The target was a CopZ zinc binding domain-containing protein from Campylobacterales, possibly a single domain of it. Its site combined helical surfaces with cysteine-rich loops and several lysines, and the binder was an 85-residue helical minibinder.

Target sequence: MFTAFKTEEKNNCCTPQPKGKVECPSCHEKAKGVLGKTLQHLLKDDAKAKLSCFDGFYYCKTATCKVVYFRNNEILTQDDVKVVVGLKEGAEPATVCYCFGWSKEKIKAELEAAGKTTVLEDIKAKMQNPGCSCEILNPSGGCCLGDVSKAIKEIQEIV

Starting binder: NKKYYKLIYKYKYKFYEYYLYYKEKAEKKGSKDAQEVKDELLEMFELIVKKFLKKDNLSKKDAKRLLRDIYMFIDEMKDIVEDIQ

Modelled complex:
């Protein structure tokens, strides 16, 4: 019975995940692969129903691009994803840390009120306890620290 | 238990190998921003590893969680350095 679940996950594989980065079909920026697990948890049910397998997708991080996930010319947009993809232009909230609820708006409010933000200290503390399952909570499937650091610098340049 | 501690130390050393590798690549490309984020990742990694190594009785679940976190941090370092112009 569970042997069928362990029969190699290969039954779910439509396209091999190539190493490295490929270009988004819409904006042509380099995009990194994302695990099928991320899509399984973050796609809306109707979007999941359209897919025969969840492997081989890439994550488009271009803010002005409508594409969130792509596989060759298969495209998934914000409308296909359960959560607001915070890096996309016009996102409300503009989430940068999904596990612990940080957005550009929250960071900006702290910087305006106090001249500093607690975002990194908060993330560091909460990563120790309770931790985070970024691979199923973050649309990128990865760590948020790069996005958070970039957001801090961008906001500090404006504020 | 004891085998999980050995596994954690093995992957701790593996993380430091990747850290040093990407630190060198970031220095060669002259990206101060990549160096700063990479250092934040190292600090976070050390705090998490220290937490797990202090546990009296590591479970299989603890080990899996830590290994997942280690791979996630390595992958983030790789992305930050590879995105440098």
């Amino acid at each position: 019975m569970f042997t069928a679940f362990k029969t190699e996950e290969k039954n779910n594989c439509c396209t091999p995940q190539p190493k490295g980065k490929v270009e988004c079909p819409s904006c042509h920026e380099k995009a990194k692969g994302v695990l099928g697990k991320t899509l399984q948890h973050l796609l809306k049910d109707d979007a999941k129903a359209k897919l025969s397998c969840f492997d081989g997708f890439y994550y488009c991080k271009t803010a002005t691009c409508k594409v969130v996930y792509f596989r060759n010319n298969e495209i998934l947009t914000q409308d296909d994803v359960k959560v607001v993809v915070g890096l996309k232009e016009g996102a409300e909230p503009a989430t940068v840390c999904y596990c612990f609820g940080w957005s550009k708006e929250k960071i900006k409010a702290e910087l305006e009120a106090a001249g500093k933000t607690t975002v990194l200290e908060d993330i560091k503390a909460k990563m120790q306890n309770p931790g985070c399952s970024c691979e199923i909570l973050n649309p990128s499937g990865g760590c948020c620290l790069g996005d958070v650091s970039k957001a801090i610098k961008e906001i500090q340049e404006i504020v | 238990n004891k085998k999980y501690y050995k596994l954690i130390y093995k992957y701790k050393y593996k993380f430091y190998e990747y850290y040093l590798y990407y630190k060198e690549k970031a220095e060669k490309k002259g990206s101060k921003d990549a160096q700063e984020v990479k250092d934040e990742l190292l600090e976070m990694f050390e705090l998490i590893v220290k937490k797990f190594l202090k546990k009296d009785n590591l479970s299989k679940k603890d080990a899996k969680r830590l290994l997942r976190d280690i791979y996630m941090f390595i992958d983030e370092m790789k992305d930050i350095v590879e995105d440098i112009q």

All structures and changes in binding described here came from computation, and none was measured.

The binder's second helix lay against target Lys124, Met127, Gln128 and Leu145, while its third followed the target loop around Cys132 and reached toward Lys32. Each step made replacements in the binder and was compared with the reference, the best design so far.

Step 1 combined Leu20Lys, Lys29Glu and Lys51Phe, and predicted affinity fell sharply. The variant could not be placed reliably on the target. Only Lys51 had made steady contact, hydrogen-bonding to the backbone of target Gln128. Phenylalanine cannot donate that bond, though the two first-helix replacements may also have mattered.

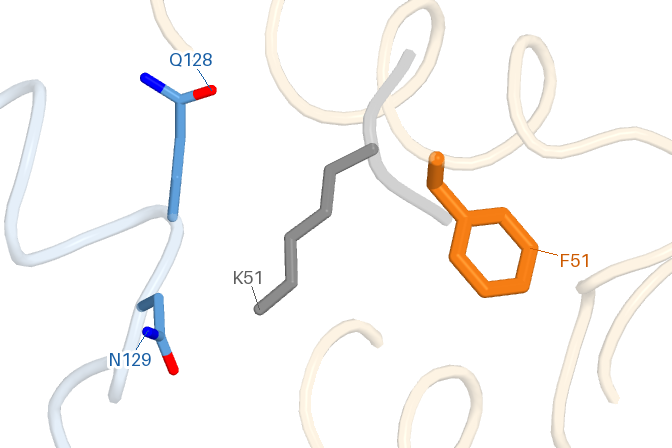
Lys51Phe overlaid on the earlier pose near target Gln128 and Asn129, with the old side chain gray, the new one orange and target residues blue. Each close-up shows one of several predicted models, with close polar atoms joined by dashes; the discussion ignores those that don't recur across predictions.

Step 2 made Leu47Ser alone, bringing a steep fall in predicted affinity. Leu47 had rested against target Gln128, and with serine no dependable complex emerged. A small polar side chain probably left too little nonpolar surface there.

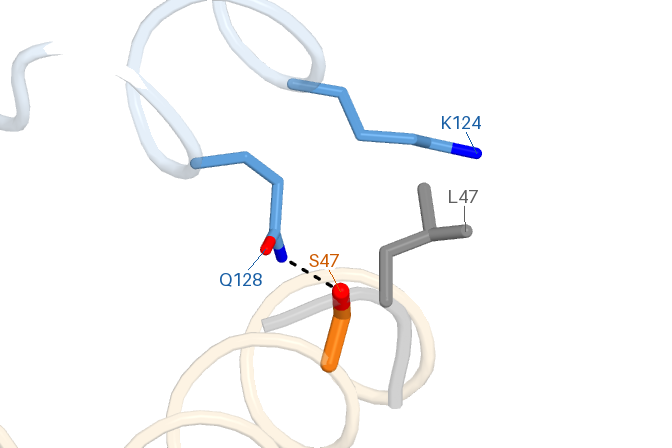
Leu47Ser beside target Lys124 and Gln128.

With Ile48Val and Asp79Asn in step 3, predicted affinity rose. Valine kept isoleucine's contact with target Met127, while asparagine stayed against target Lys32 but gave up the salt bridge. These contacts did not explain the gain. Both replacements entered the reference.

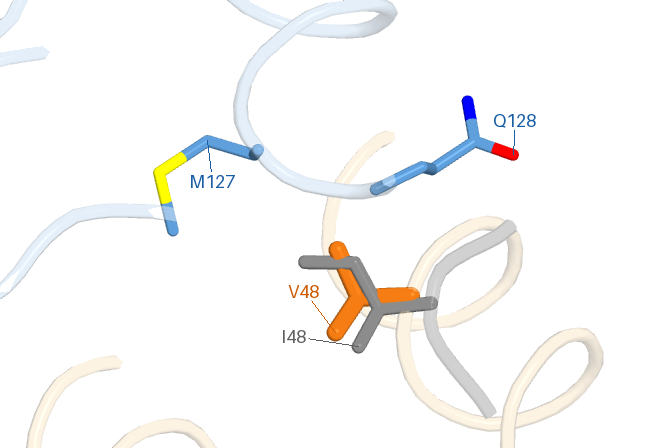
Ile48Val near target Met127 and Gln128.

Step 4 tried Tyr18Glu, Leu41Asp and Arg65Tyr. Predicted affinity dropped heavily, and the binding position became uncertain. Tyr18 had lacked steady contact, but Leu41 had met target Leu145 and Arg65 had hydrogen-bonded to the backbone of target Pro130. Putting a charge against leucine or losing that bond could each have been costly.

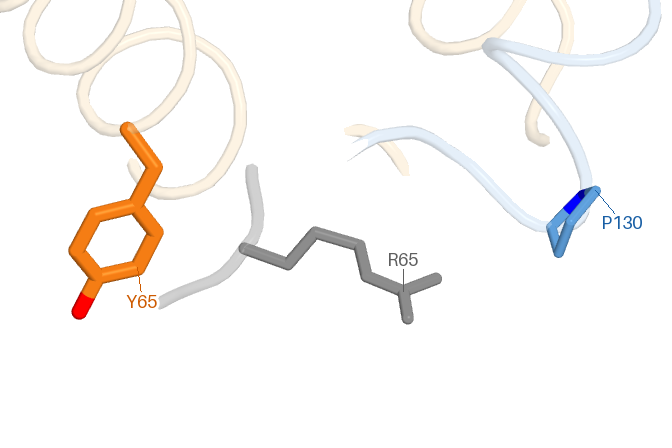
Arg65Tyr overlaid on the earlier pose near target Pro130.

Asp33Phe, Glu40Ile and Met44Tyr, in step 5, left predicted affinity about level. Salt bridges to target Lys153 and Lys124 disappeared, but Phe33 spread over target Ser149, Lys150 and Lys153, and Ile40 still touched target Leu120. Tyr44 kept methionine's contacts, added target Ile123 and hydrogen-bonded to the Leu120 backbone. Gains and losses may have cancelled, and the reference stood.

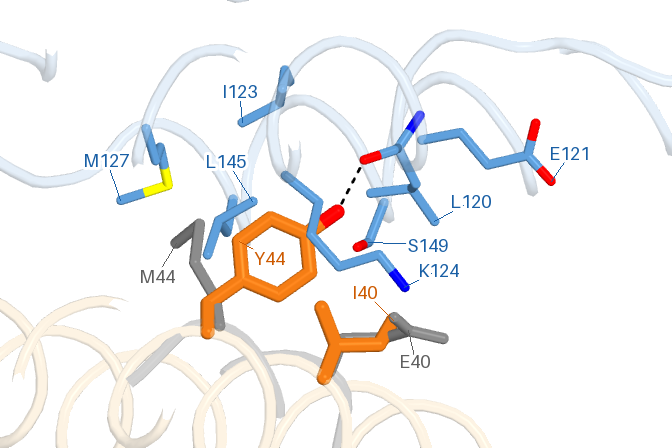
Met44Tyr and Glu40Ile among target Leu120, Ile123, Lys124, Met127, Leu145 and Ser149.

In step 6, Asp69Ile alone caused a large fall in predicted affinity and left no credible complex. Asp69 had only grazed target Met127 and Cys132, so its contacts gave little explanation. Its short, charged side chain may have suited the tight space beside the loop.

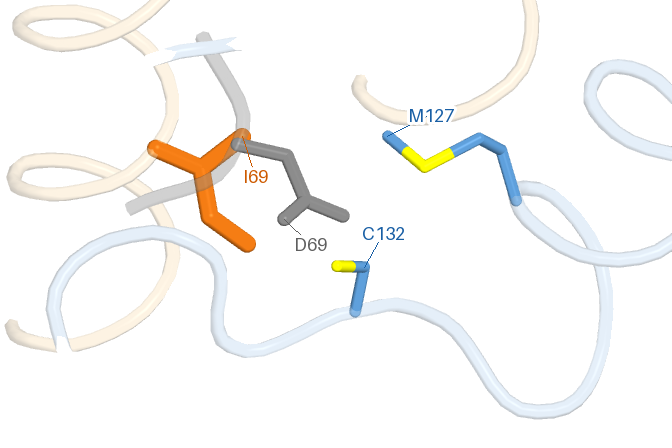
Asp69Ile near target Met127 and Cys132.

Step 7 introduced Leu41Met, Arg65Lys and Asp69Glu, and predicted affinity fell far below the reference. Each preserved the general chemistry, yet the binder found no settled position. The contacts of Leu41 with target Leu145 and of Arg65 with target Pro130, or the fit of Asp69, may have depended on exact shape.

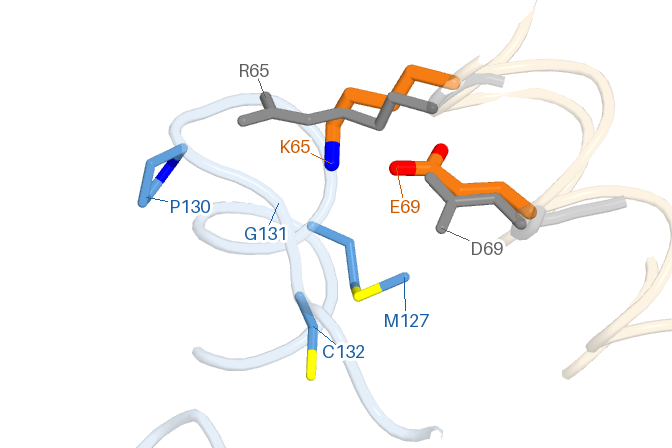
Arg65Lys and Asp69Glu near target Met127, Pro130, Gly131 and Cys132.

After Lys61Ala and Phe73Leu in step 8, predicted affinity fell. Binder position 61 made no steady contact in either form. Phe73 had brushed target Met127, whereas leucine brushed target Cys143, and binder Val48 also lost its Met127 contact. The ring may have helped enclose that methionine.

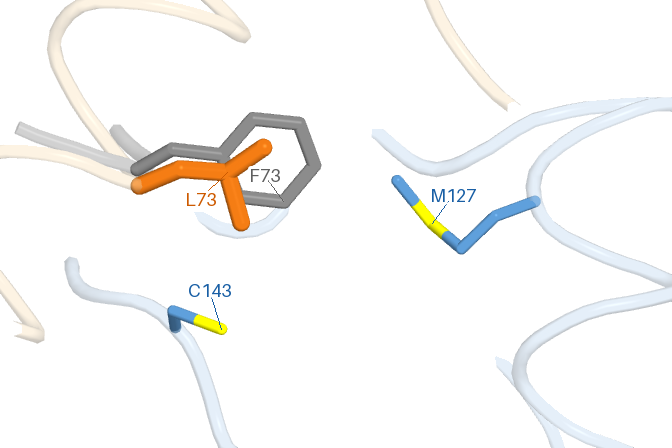
Phe73Leu near target Met127 and Cys143.

Step 9 brought Leu41Met, Leu47Ile and Val48Leu, with a sharp fall in predicted affinity. The original residues had lain against target Leu145, Lys124 and Gln128, and Met127, respectively. All three positions stayed hydrophobic but no trustworthy pose remained, suggesting that length and branching mattered along this helix.

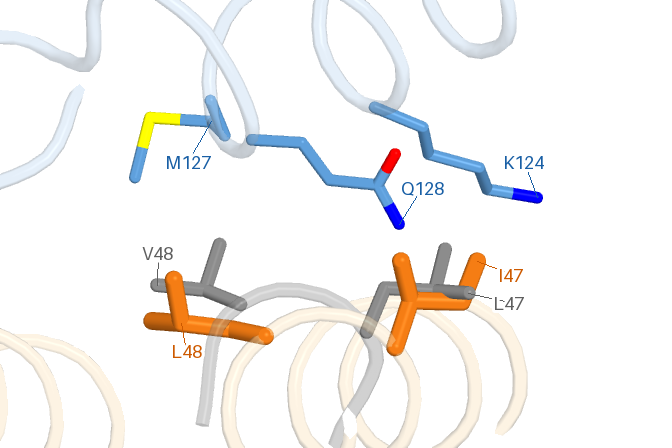
Leu47Ile and Val48Leu facing target Lys124, Met127 and Gln128.

Step 10 made Glu43Gln, Val48Ile and Asn79Ala. Predicted affinity fell steeply, leaving the complex poorly defined. Glutamine could not keep Glu43's salt bridge to target Lys124, and alanine offered less reach toward target Lys32. Isoleucine at 48 had been tolerated against target Met127 at the start, making the other two likelier causes.

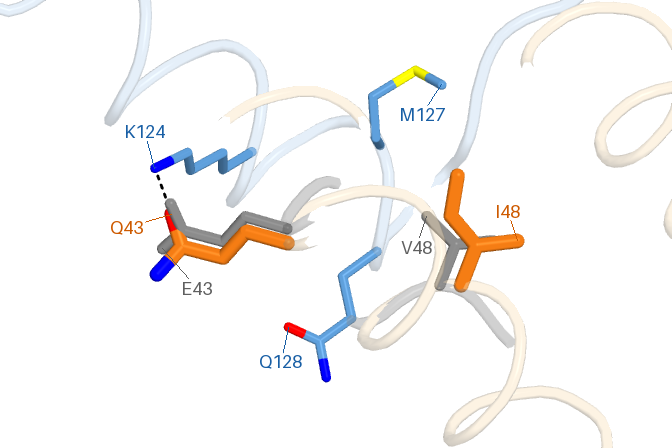
Glu43Gln and Val48Ile beside target Lys124, Met127 and Gln128.

Val37Ser, Lys51Leu and Arg68Asn, in step 11, sent predicted affinity sharply down, with no reliable placement. Val37 had only skimmed the target around Leu145. The other replacements removed the groups that bonded to the target's Gln128 backbone and paired with its Glu135, though their separate effects were unknown.

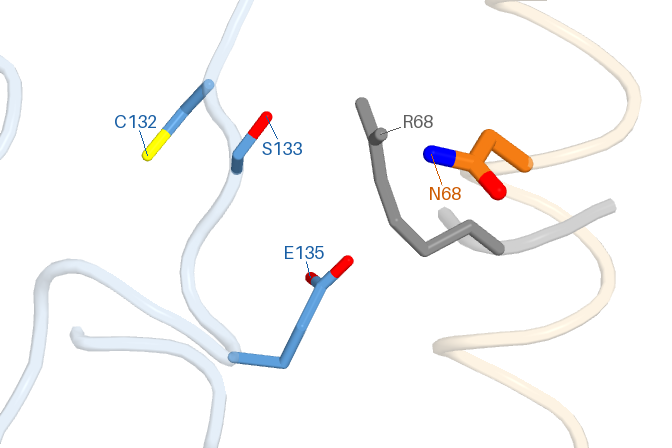
Arg68Asn near target Cys132, Ser133 and Glu135.

Step 12 combined Leu41Asn, Glu43Phe and Arg65Pro, and the fall in predicted affinity was large. No convincing complex formed. The old side chains had engaged target Leu145, Lys124 and Pro130 through hydrophobic contact, a salt bridge and a hydrogen bond. The new ones suited none of these roles, and proline may also have distorted the third helix.

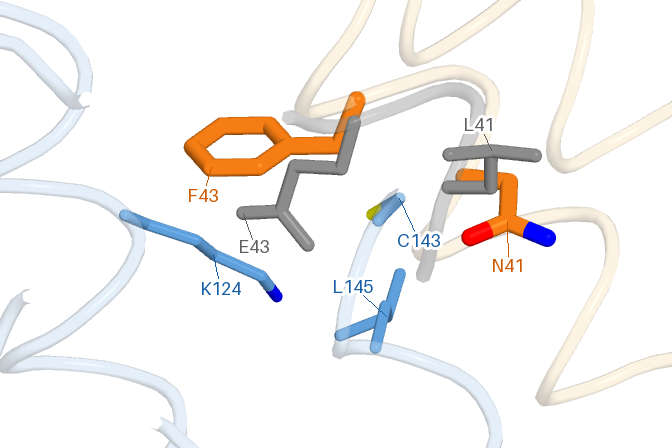
Glu43Phe and Leu41Asn overlaid on the earlier pose near target Lys124, Cys143 and Leu145.

Step 13 combined Lys51Tyr, Lys54Ser and Leu67Lys, and the rise in predicted affinity was large. Tyr51 gave up lysine's backbone bond but lay across both target Gln128 and Asn129, while binder Arg65 gained hydrogen bonds to the target's Met127 and Gln128 backbones. Positions 54 and 67 made no steady contact before or after. Tyrosine's broad polar ring was a plausible contributor, though never tested alone. All three were carried forward.

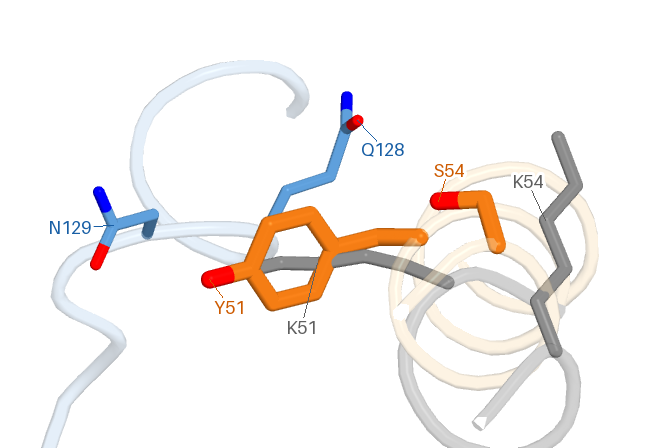
Lys51Tyr and Lys54Ser near target Gln128 and Asn129.

With Met44Ile, Leu47Tyr and Met72Phe in step 14, predicted affinity fell heavily and the pose became doubtful. Met44 and Leu47 had covered target Lys124, Met127 and Gln128, and Met72 had nestled against target Cys134, Gly142 and Cys143. Branched or bulkier side chains may have fitted these surfaces poorly.

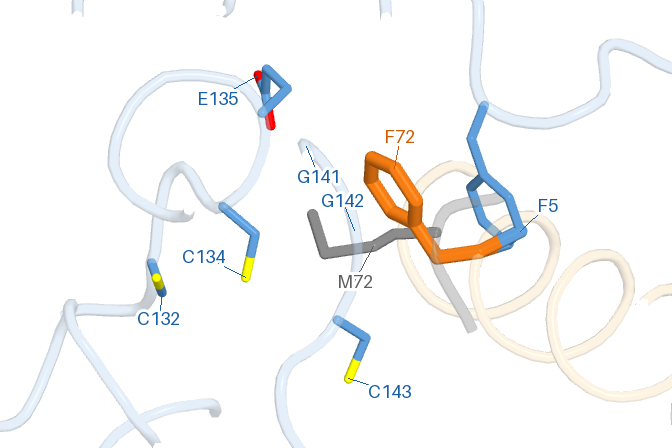
Met72Phe among target Phe5, Cys134, Glu135, Gly142 and Cys143.

Step 15 made Lys38Ile alone, and predicted affinity rose. Neither residue touched the target steadily. The salt bridge to target Lys32 passed from binder Asp75 to Glu82, and binder Ile80 lost contact with target Gly146. The benefit was presumably indirect, perhaps through the binder's own packing. This variant became the reference.

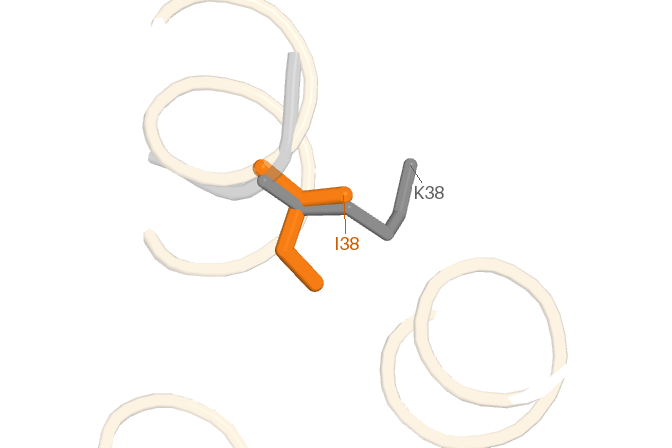
Lys38Ile, with no target residue close enough to be drawn.

Tyr51Arg, Arg68Leu and Glu82Asp, in step 16, left predicted affinity essentially unchanged. Arg51 lost target Asn129 but hydrogen-bonded to the target's Met127 and Pro130 backbones. Leu68 abandoned the bonds to target Ser133 and Glu135, which binder Arg65 took over, apparently compensating. Asp82 kept the salt bridge to target Lys32. None was retained.

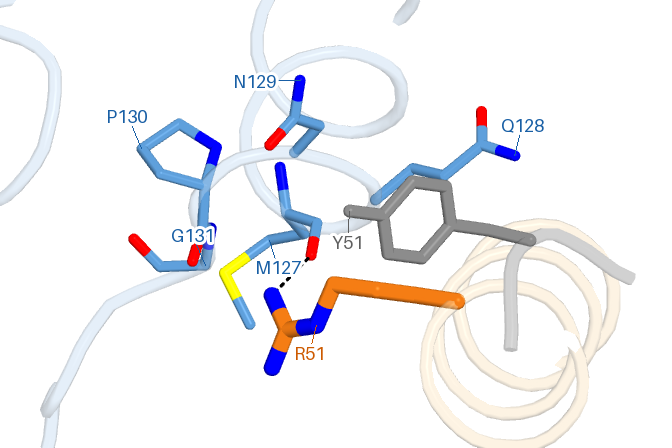
Tyr51Arg beside target Met127, Gln128, Asn129, Pro130 and Gly131.

Step 17 tried Glu40Arg, Tyr51Ala and Phe73Tyr, and predicted affinity fell sharply. Arg40 forfeited the salt bridge to target Lys124 and turned to target Leu120 and Ser149. Ala51 kept target Gln128 but lost Asn129, and Tyr73 met target Cys143 instead of Met127. Thinner coverage of the target helix probably contributed.

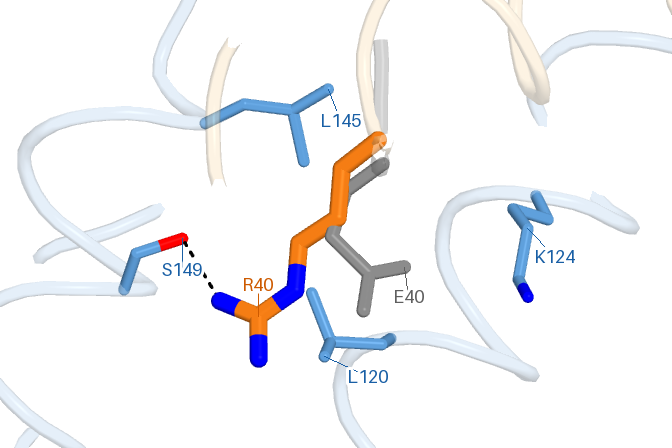
Glu40Arg among target Leu120, Lys124, Leu145 and Ser149.

In step 18, Glu40Phe alone produced a large fall in predicted affinity. The ring touched target Leu120, Lys124 and Leu145, but the Lys124 salt bridge was gone, and binder Val37 shifted from target Ser149 to Leu145. The added nonpolar contact apparently did not repay the lost pairing. Isoleucine had been tolerated here in step 5, possibly helped by its accompanying replacements.

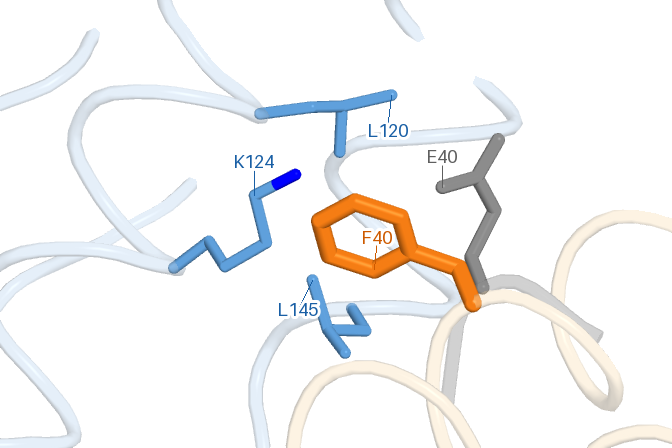
Glu40Phe against target Leu120, Lys124 and Leu145.

The best design came from step 15 and carried Lys38Ile, Ile48Val, Lys51Tyr, Lys54Ser, Leu67Lys and Asp79Asn. Its predicted affinity was far above the starting binder's, and its interface was modelled with confidence.

Final binder: NKKYYKLIYKYKYKFYEYYLYYKEKAEKKGSKDAQEVIDELLEMFELVVKYFLSKDNLSKKDAKRLKRDIYMFIDEMKNIVEDIQ

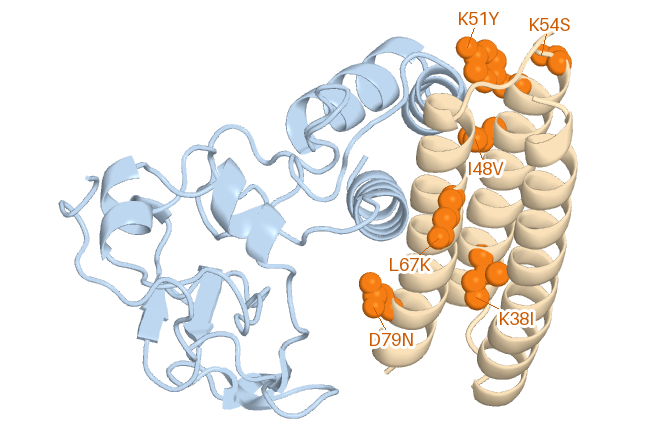
The final complex, with the target pale blue, the binder pale orange and side chains that differ from the start as orange spheres.

The predictions favored a closely fitted hydrophobic strip of binder Leu41, Met44, Leu47 and Val48 against target Leu145, Lys124, Met127 and Gln128, with binder Met72 and Phe73 meeting the target's cysteines and Met127. Position 51 did best with a long side chain able to hydrogen-bond, tyrosine or, in combination, arginine. Binder Arg65 supplied bonds to the target backbone, and Arg68 paired with target Glu135. Around this core, binder acids met target lysines: Glu40 and Glu43 at Lys124, Asp33 and Glu36 at Lys153, Glu82 at Lys32 alongside neutral Asn79, and Asp83 at Lys21 and Lys61.

The clearest things to avoid, each predicted from a single replacement, were serine at 47, isoleucine at 69 and phenylalanine at 40. Every variant that replaced Leu41 or Arg65 also fared much worse, though always with other changes, so the predictions favored keeping both.